The target was NADH-quinone oxidoreductase subunit NuoE.

Target sequence: MKKLDNLISEYKRGECKLITLFKEIVKSKGFLSFENLNYLSKNLDIPLAKLYTTASFYSFIPTAKKGKYIIRVCNNLSCNLNGSENIIEVLKKELKINLGETTGDGKFSLELTSCIGQCDSAPAMMINNKIYTKLDKTKIRRILRELK

Starting binder sequence: GDKEAKKFFKYLIVLIAKYGDDELKELAEYAIEEFGDDFKNELKSLYKEAEKRDPKKDIKKQLKKRKKAKKKTKSEFKKEFYATAINLLELLLN

The two are predicted to dock like this:
Amino acid sequence: MKKLDNLISEYKRGECKLITLFKEIVKSKGFLSFENLNYLSKNLDIPLAKLYTTASFYSFIPTAKKGKYIIRVCNNLSCNLNGSENIIEVLKKELKINLGETTGDGKFSLELTSCIGQCDSAPAMMINNKIYTKLDKTKIRRILRELK
Amino acid sequence: GDKEAKKFFKYLIVLIAKYGDDELKELAEYAIEEFGDDFKNELKSLYKEAEKRDPKKDIKKQLKKRKKAKKKTKSEFKKEFYATAINLLELLLN
Repeated sequence: MKKLDNLISEYKRGECKLITLFKEIVKSKGFLSFENLNYLSKNLDIPLAKLYTTASFYSFIPTAKKGKYIIRVCNNLSCNLNGSENIIEVLKKELKINLGETTGDGKFSLELTSCIGQCDSAPAMMINNKIYTKLDKTKIRRILRELK
Repeated sequence: GDKEAKKFFKYLIVLIAKYGDDELKELAEYAIEEFGDDFKNELKSLYKEAEKRDPKKDIKKQLKKRKKAKKKTKSEFKKEFYATAINLLELLLN
């Protein structure tokens, strides 16, 4: 947040661009959270709807280069456990790919990321712009089946 | 299908680059760089397509098409994509 506040000040002086702020949020938080976008909206006096739309556009650019759905899981092992079950291993088995790979049909990519801010609701994963929490094998299978 | 959506996304980038405000144009430039040289080669032809059309009429036509596409698709990814595209196109009209 200190670095983001510095960048906000730079943006107000015309010294950086909105994309710079987006990149910093993703670097520190792993994704463009609604809380961060609301914070930017208030500090930059930009309507939240415009800011959300612009952020969504930014977020879709990587999907044109990778799988249609990019699944991101925390790189901290303890955040990925539900009892004896490691959700990364569940995802590898269900998708039949390893970390850093994309499914043969081009539908899913599986990646590690830094903290996604959901340690209290672990295990969690992010698929594109949506966060899924308190995951187990059954919930993961349902989520993957429902994504077309 | 997916080829149609990808082709539209490229055209949407061109519309944003030509008609967006400064913040939207910046993101269009970023998208062009991320797609690389193949897309840069396509840009001339896509700009020429956009220049042949009245901007407001073209954007309204694209809005109608994407609203229809959003209603028809069962893909959650495509629904989210079209929702974003619709909102972007509406920003361009204002």

All structures, and all gains or losses in binding, were computed rather than measured.

## Design 1: D21L, A31Q

In the starting binder, the first reference, loop residue D21 formed a salt bridge with target K50, and A31 in helix 2 lay against target I61. Predicted affinity fell sharply. No reliable bound structure emerged. Leucine cannot pair with lysine's charge, and glutamine may have crowded a snug nonpolar site, but the two effects could not be separated.

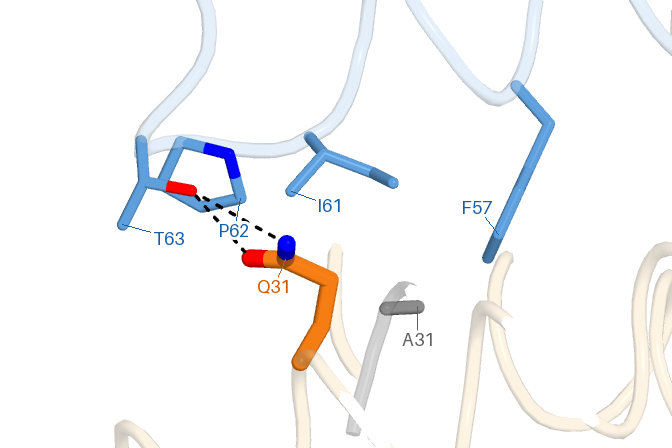
A31Q near target F57, I61, P62 and T63, with the old side chain gray, the new one orange and target residues blue. Here and below, any dashes link polar atoms that lie close in one sampled model; the text follows the consensus of the predictions, so the two can differ.

## Design 2: E26D, F35M

Both binder residues sat in helix 2, E26 against target K17 and F35 against target A64. Predicted binding improved, and this design became the reference. The binder settled into a different position, where D26 formed a salt bridge with K17, M35 met target P62, and binder E34 reached target T63. The shorter acid may have placed its charge better, or flexible methionine may have allowed a closer fit.

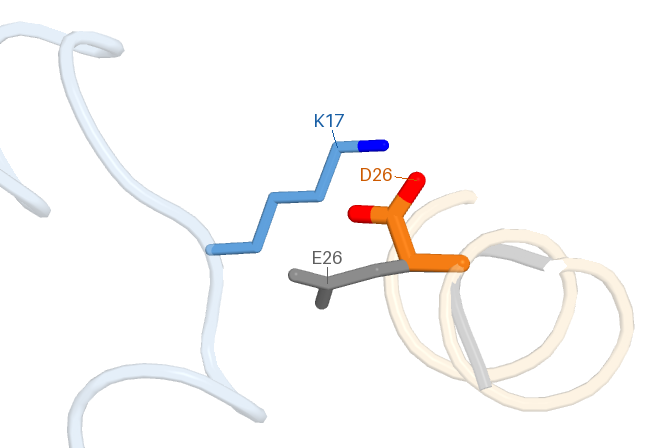
E26D beside target K17, with the old binder overlaid on the new pose.

## Design 3: Y30K, F81Y

Binder Y30 in helix 2 nestled among target I19, K23, Y58 and I61, while F81 in helix 5 touched target F60. Computed binding went down steeply, and the complex could not be modelled with confidence. Lysine would replace a broad ring with a positive charge near K23, a plausible cause, though the added hydroxyl at binder position 81 might also have hurt.

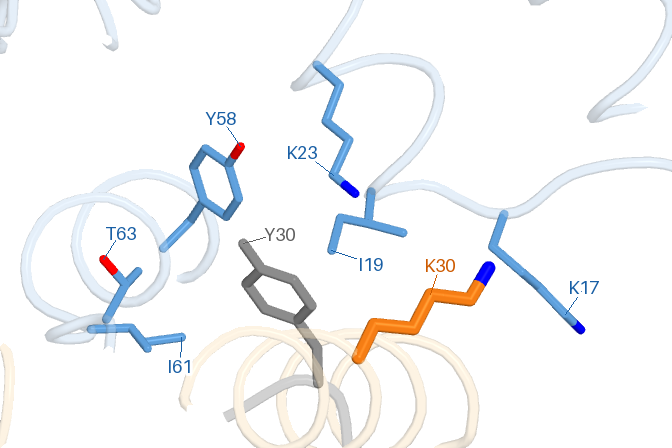
Y30K among target K17, I19, K23, Y58, I61 and T63.

## Design 4: E76Q, L91F

In binder helix 5, E76 only grazed target I116 and I131, and L91 rested on target K50 and T53. Predicted binding was essentially unchanged, so the reference stayed. Q76 made no lasting target contact, and F91 kept leucine's partners. There seemed to be room for a ring at binder position 91, but no evident benefit.

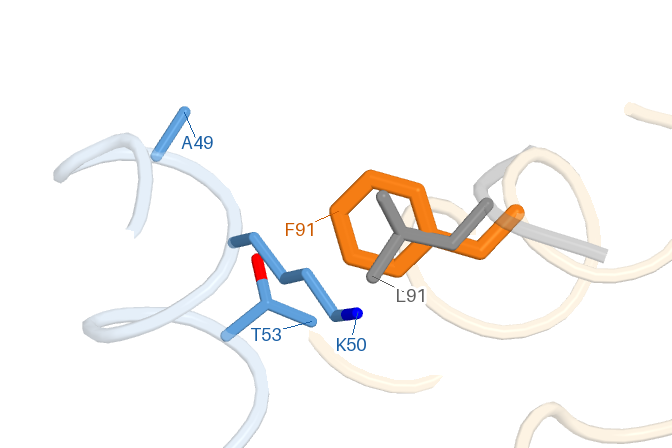
L91F beside target A49, K50 and T53.

## Design 5: L27M, E34N

Within binder helix 2, L27 contacted target I19, T54, F57 and Y58, and E34 lay along target I61 and T63. Predicted affinity held about level, and neither mutation was kept. M27 retained all but I19, while N34 largely withdrew from the surface. Elsewhere, binder T84 gained a hydrogen bond to target S56 but left target F60. Methionine probably preserved enough nonpolar contact for these small trades to cancel.

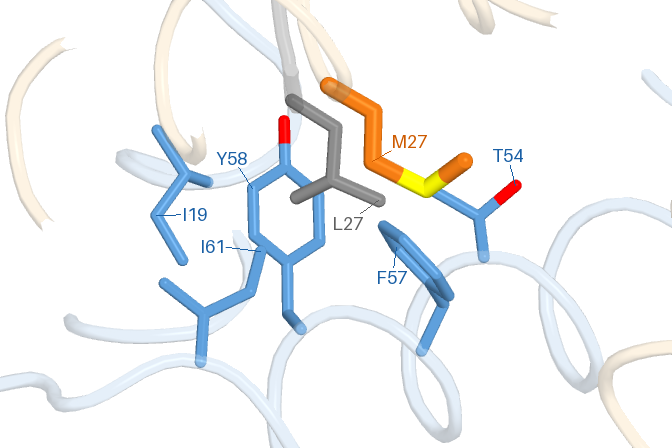
L27M among target I19, T54, F57, Y58 and I61.

## Design 6: A31L, M35G

Binder A31 touched target I61, and M35, a helical turn later, touched target P62. A large drop in predicted affinity followed. L31 reached target F57 as well as I61, but G35 held no contact, and binder I13 and F81 lost target F57 and F60, respectively. The bulkier leucine may have wedged the surfaces apart, and glycine may have weakened the helix.

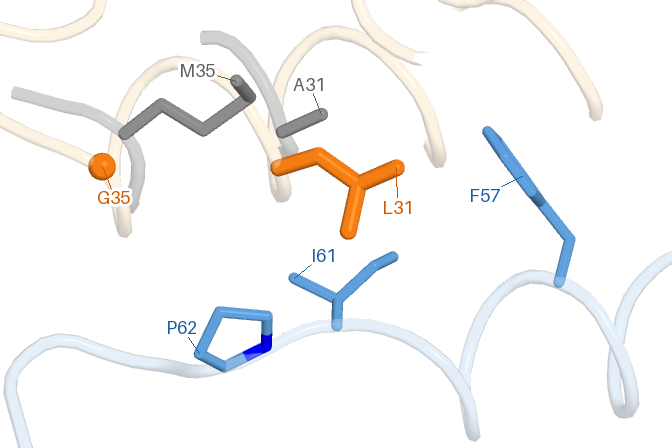
A31L and M35G near target F57, I61 and P62.

## Design 7: D2L, F9I

Binder loop residue D2 brushed target N129, while F9 in helix 1 contacted target F57, F60, I61 and P62. Computed binding hardly moved, and the reference was retained. The binder repositioned, with I9 against target A64 and L2 just reaching target K68. Binder L12 replaced I16 against F57, and binder K6 hydrogen-bonded to the backbone of target K66. These new contacts may have offset the lost ring.

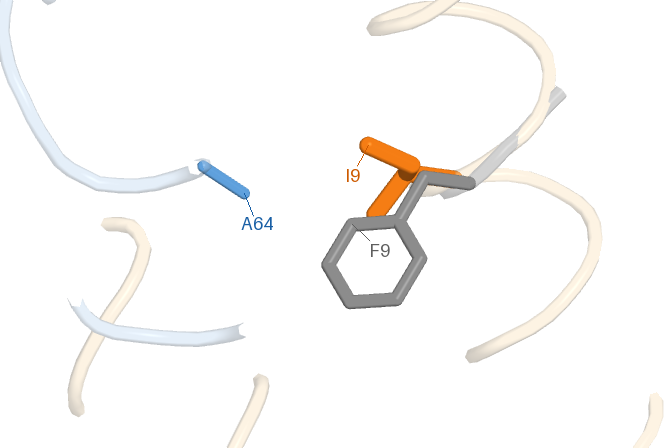
F9I near target A64, with the old binder superimposed on the new pose.

## Design 8: E23D, S45D

Binder E23 in helix 2 hydrogen-bonded to target Y11, touched target L18 and formed a salt bridge with target K50. S45 in binder helix 3 had no persistent target contact. Predicted affinity rose, and both mutations were carried forward in a new reference. D23 kept the hydrogen bond and lay against Y11 and L18, although its bridge to K50 disappeared, as did that between binder D26 and target K17. D45 stayed off the interface. The shorter acid may have fitted better beside Y11, but the contacts did not clearly explain the gain.

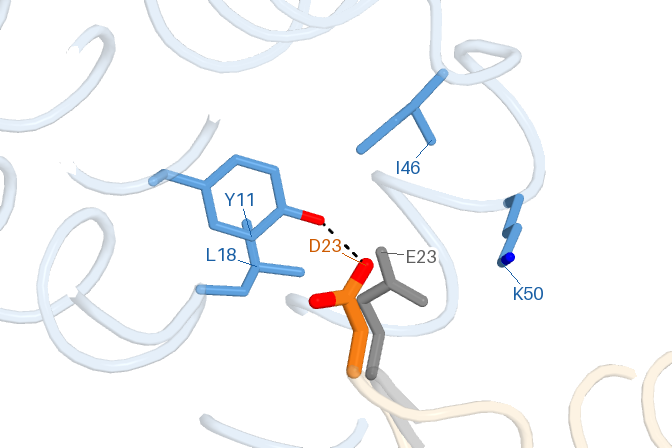
E23D among target Y11, L18, I46 and K50.

## Design 9: D23E, Y30R

Binder D23 was hydrogen-bonded to target Y11 and touched target L18, and Y30 still lay among target I19, K23, Y58 and I61. Predicted binding was greatly reduced. E23 kept the hydrogen bond and added another to the L18 backbone. R30 retained only I19 and brought its positive charge near K23. Since glutamate at position 23 had served in earlier references, arginine was the likelier cause, consistent with design 3.

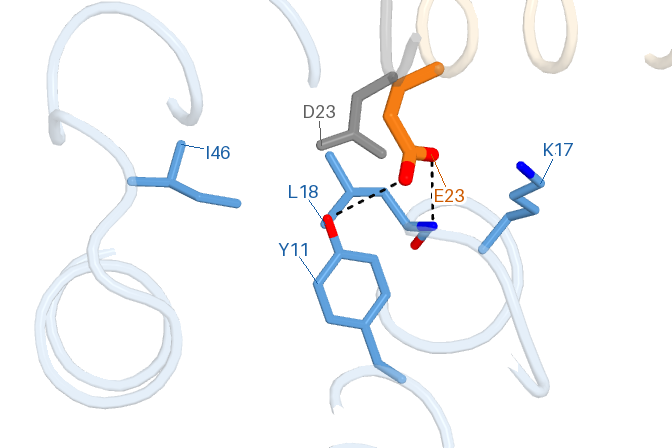
D23E beside target Y11, K17, L18 and I46.

## Design 10: D38K, E80R

These mutations reversed the charges of binder D38, in helix 3 and clear of the target, and E80, in helix 5 and just touching target F60. Computed binding went down. K38 remained clear, and R80 skimmed target E101. The binder moved, and its L27 lost target F57 and Y58 while gaining F22. The added positive charge may have disfavored the earlier placement on this lysine-rich target.

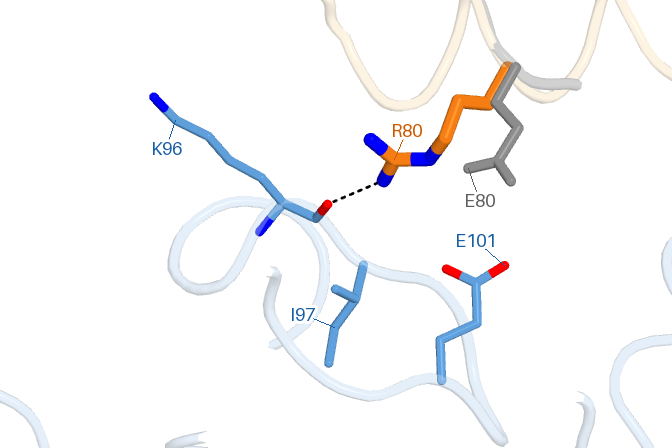
E80R near target K96, I97 and E101, with the old binder laid over the new pose.

## Design 11: I16F, E29K

Binder I16 in helix 1 leaned on target F57, and E29 in helix 2 formed a salt bridge with target K17. Predicted affinity fell. F16 still met F57, but K29 now faced another positive charge in K17. Binder D26 regained its bridge to K17, while binder L27 lost target T54 and E34 lost target I61. Repulsion was a likely contributor, though the larger ring could also have disturbed the fit.

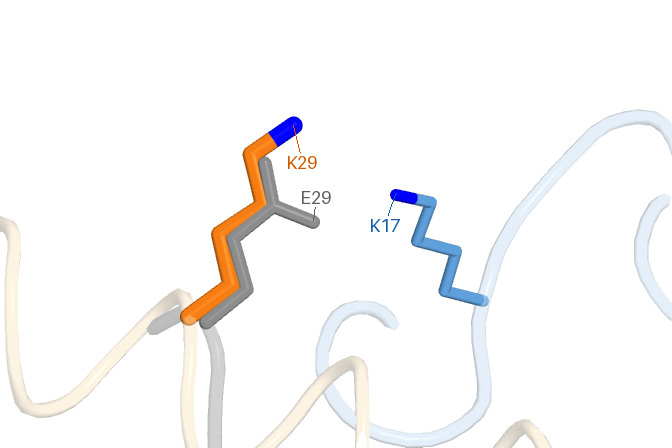
E29K beside target K17.

## Design 12: M35R, F81M

In this reference, binder M35 had no stable target contact, and F81 lay against target F60. The pair reduced predicted binding substantially. R35 reached target P62 and M81 still touched F60, but binder E34 lost target I61 and T84 lost target F57. Methionine may have matched F60 less well than a flat ring, or arginine may have been unwelcome near target K66.

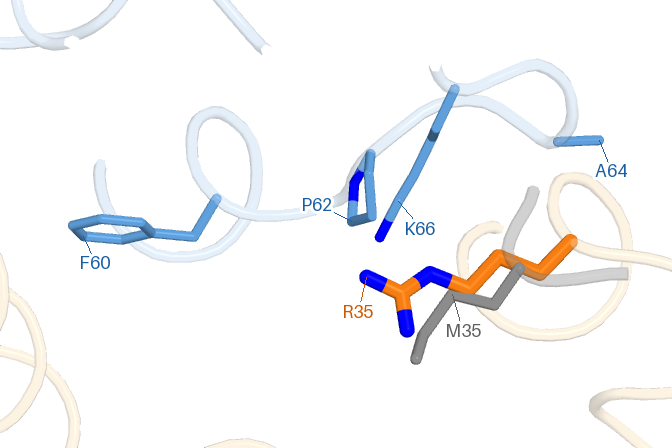
M35R near target F60, P62, A64 and K66, with the old binder overlaid on the new pose.

## Design 13: D21H, L91F

Binder D21 held its salt bridge to target K50, and L91 touched K50 and target T53. Computed binding went far down. H21 lay against K50 without a salt bridge, F91 kept only K50, and binder I13 lost target F57. L91F had been tolerated in design 4, on an earlier reference, so suspicion fell on the missing acid at position 21, as in design 1.

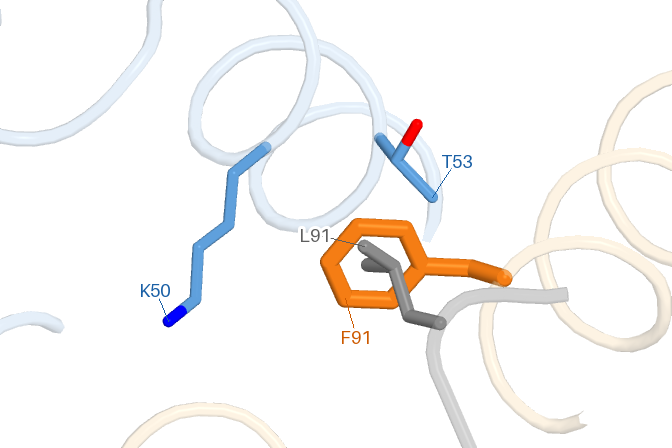
L91F beside target K50 and T53.

## Design 14: L12N, I16M

In binder helix 1, L12 made no regular target contact, and I16 touched target F57. Predicted binding improved, making this the reference. N12 stayed off the target, and M16 kept F57. Elsewhere, binder D23 came against target K50, and T84 gained a hydrogen bond to target S56. Unbranched methionine may have let the binder settle more closely, although its effect was not isolated from that of L12N.

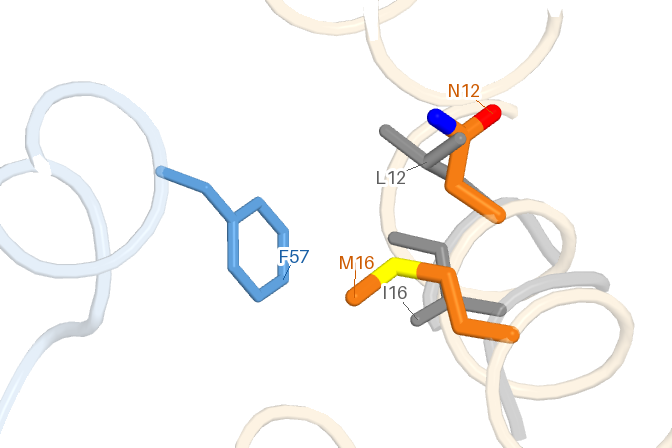
I16M and L12N with target F57.

## Design 15: D26E, F77Y

Binder D26 lay against target K17, and F77 in helix 5 contacted target F60 and M126. Predicted affinity declined. E26 still touched K17, while Y77 kept F60 but exchanged M126 for target T63. Binder D23 lost target K50 and hydrogen-bonded to the backbone of target L18. The hydroxyl may have suited the nonpolar M126 site poorly, and the longer acid may have undone part of design 2's gain.

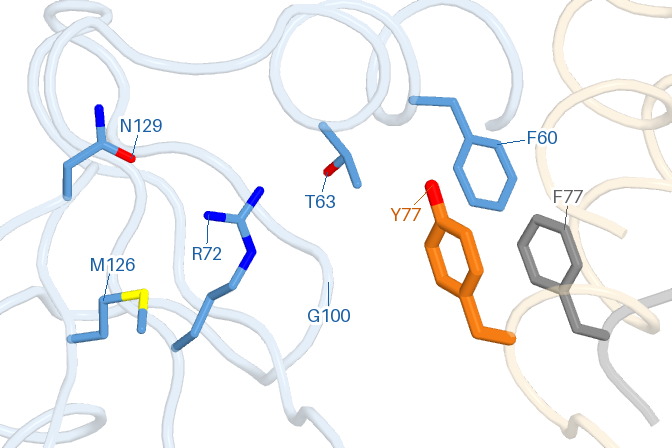
F77Y among target F60, T63, R72, G100, M126 and N129.

## Design 16: E34D, F77L

Binder E34 ran alongside target I61, and F77 spanned target F60 and M126. With both shortened, computed binding went down. D34 scarcely reached I61, and L77 retained only F60. Either loss could have mattered, but a similar retreat by N34 had been tolerated in design 5, pointing tentatively to the missing ring.

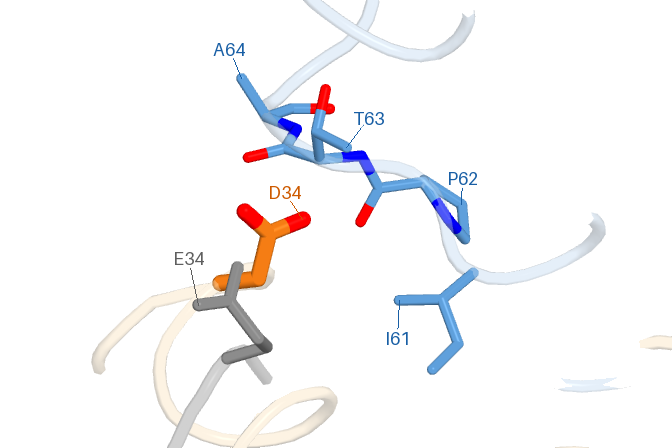
E34D near target I61, P62, T63 and A64.

## Design 17: E29W, E34V

Binder E29 was now only in glancing contact with target K17, and E34 touched target I61. Predicted binding was reduced. W29 found no consistent partner, while V34 contacted I61 and target T63. The contacts offered little explanation, though removing acids near target lysines, or placing a β-branched valine in a helix, may have carried a cost.

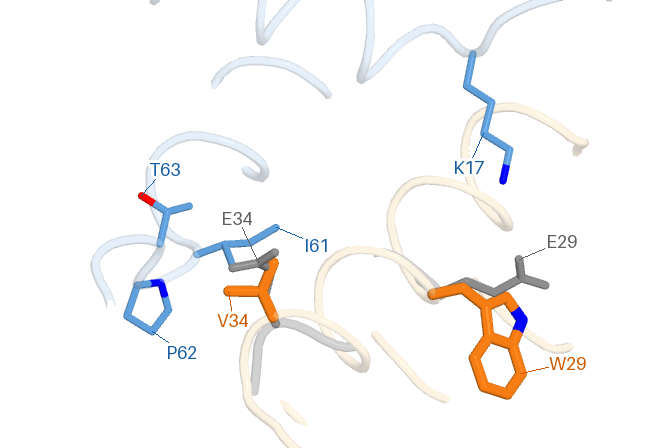
E34V and E29W near target K17, I61, P62 and T63.

## Design 18: E80R, E90N

In binder helix 5, E80 rested against target F60, and E90 had no sustained target contact. Predicted affinity stayed about the same, and the reference stood. R80 only grazed F60, and N90 remained off the target. Both positions appeared tolerant, suggesting that the loss in design 10 involved D38K or depended on that earlier reference.

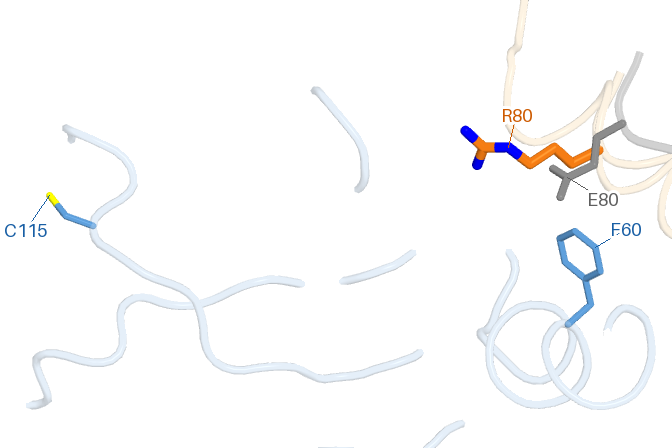
E80R near target F60 and C115.

## The final design

Design 14 was the best overall, with a confidently modelled interface and predicted binding far above that of the start. It carried L12N, I16M, E23D, E26D, F35M and S45D.

Final binder sequence: GDKEAKKFFKYNIVLMAKYGDDDLKDLAEYAIEEMGDDFKNELKDLYKEAEKRDPKKDIKKQLKKRKKAKKKTKSEFKKEFYATAINLLELLLN

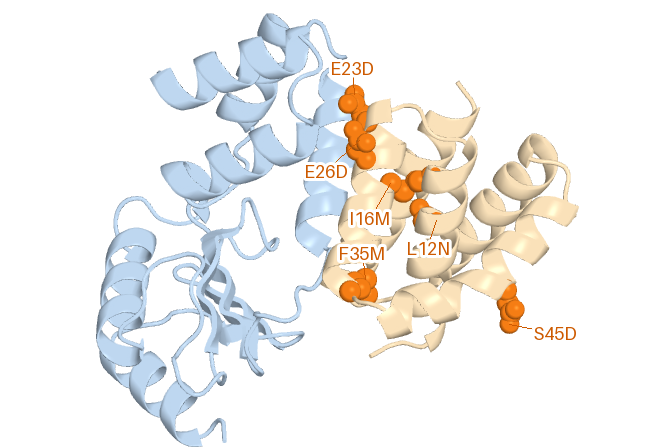
The whole final complex, with the target pale blue, the binder pale orange and side chains that differ from the start as orange spheres.

## What the predictions favor

Because mutations came in pairs, these preferences are inferences. The predictions favor nonpolar cover for target F57, supplied by binder F9, I13, M16, L27 and L88, with methionine also tolerated at 27. They favor tyrosine at binder position 30, among target I19, K23, Y58 and I61, a small alanine at 31 against I61, and methionine at 35 by target P62. Phenylalanines at binder positions 77 and 81 suit target F60, with F77 also reaching M126. Binder T84 offers a hydroxyl to target S56, while N87, L88 and L91 cover target T53.

At the polar edge, the predictions favor aspartates at binder positions 21, 23 and 26: D21 and D23 pair with target K50, D23 hydrogen-bonds to target Y11, and D26 lies beside target K17. Binder positions 76, 80 and 90 appear more permissive.

The changes to avoid are those that accompanied predicted losses: removing the acid at binder position 21, placing positive charge at 29, 30, 35 or 38, enlarging 31, putting glycine at 35, and replacing phenylalanine at 77 or 81, even with tyrosine.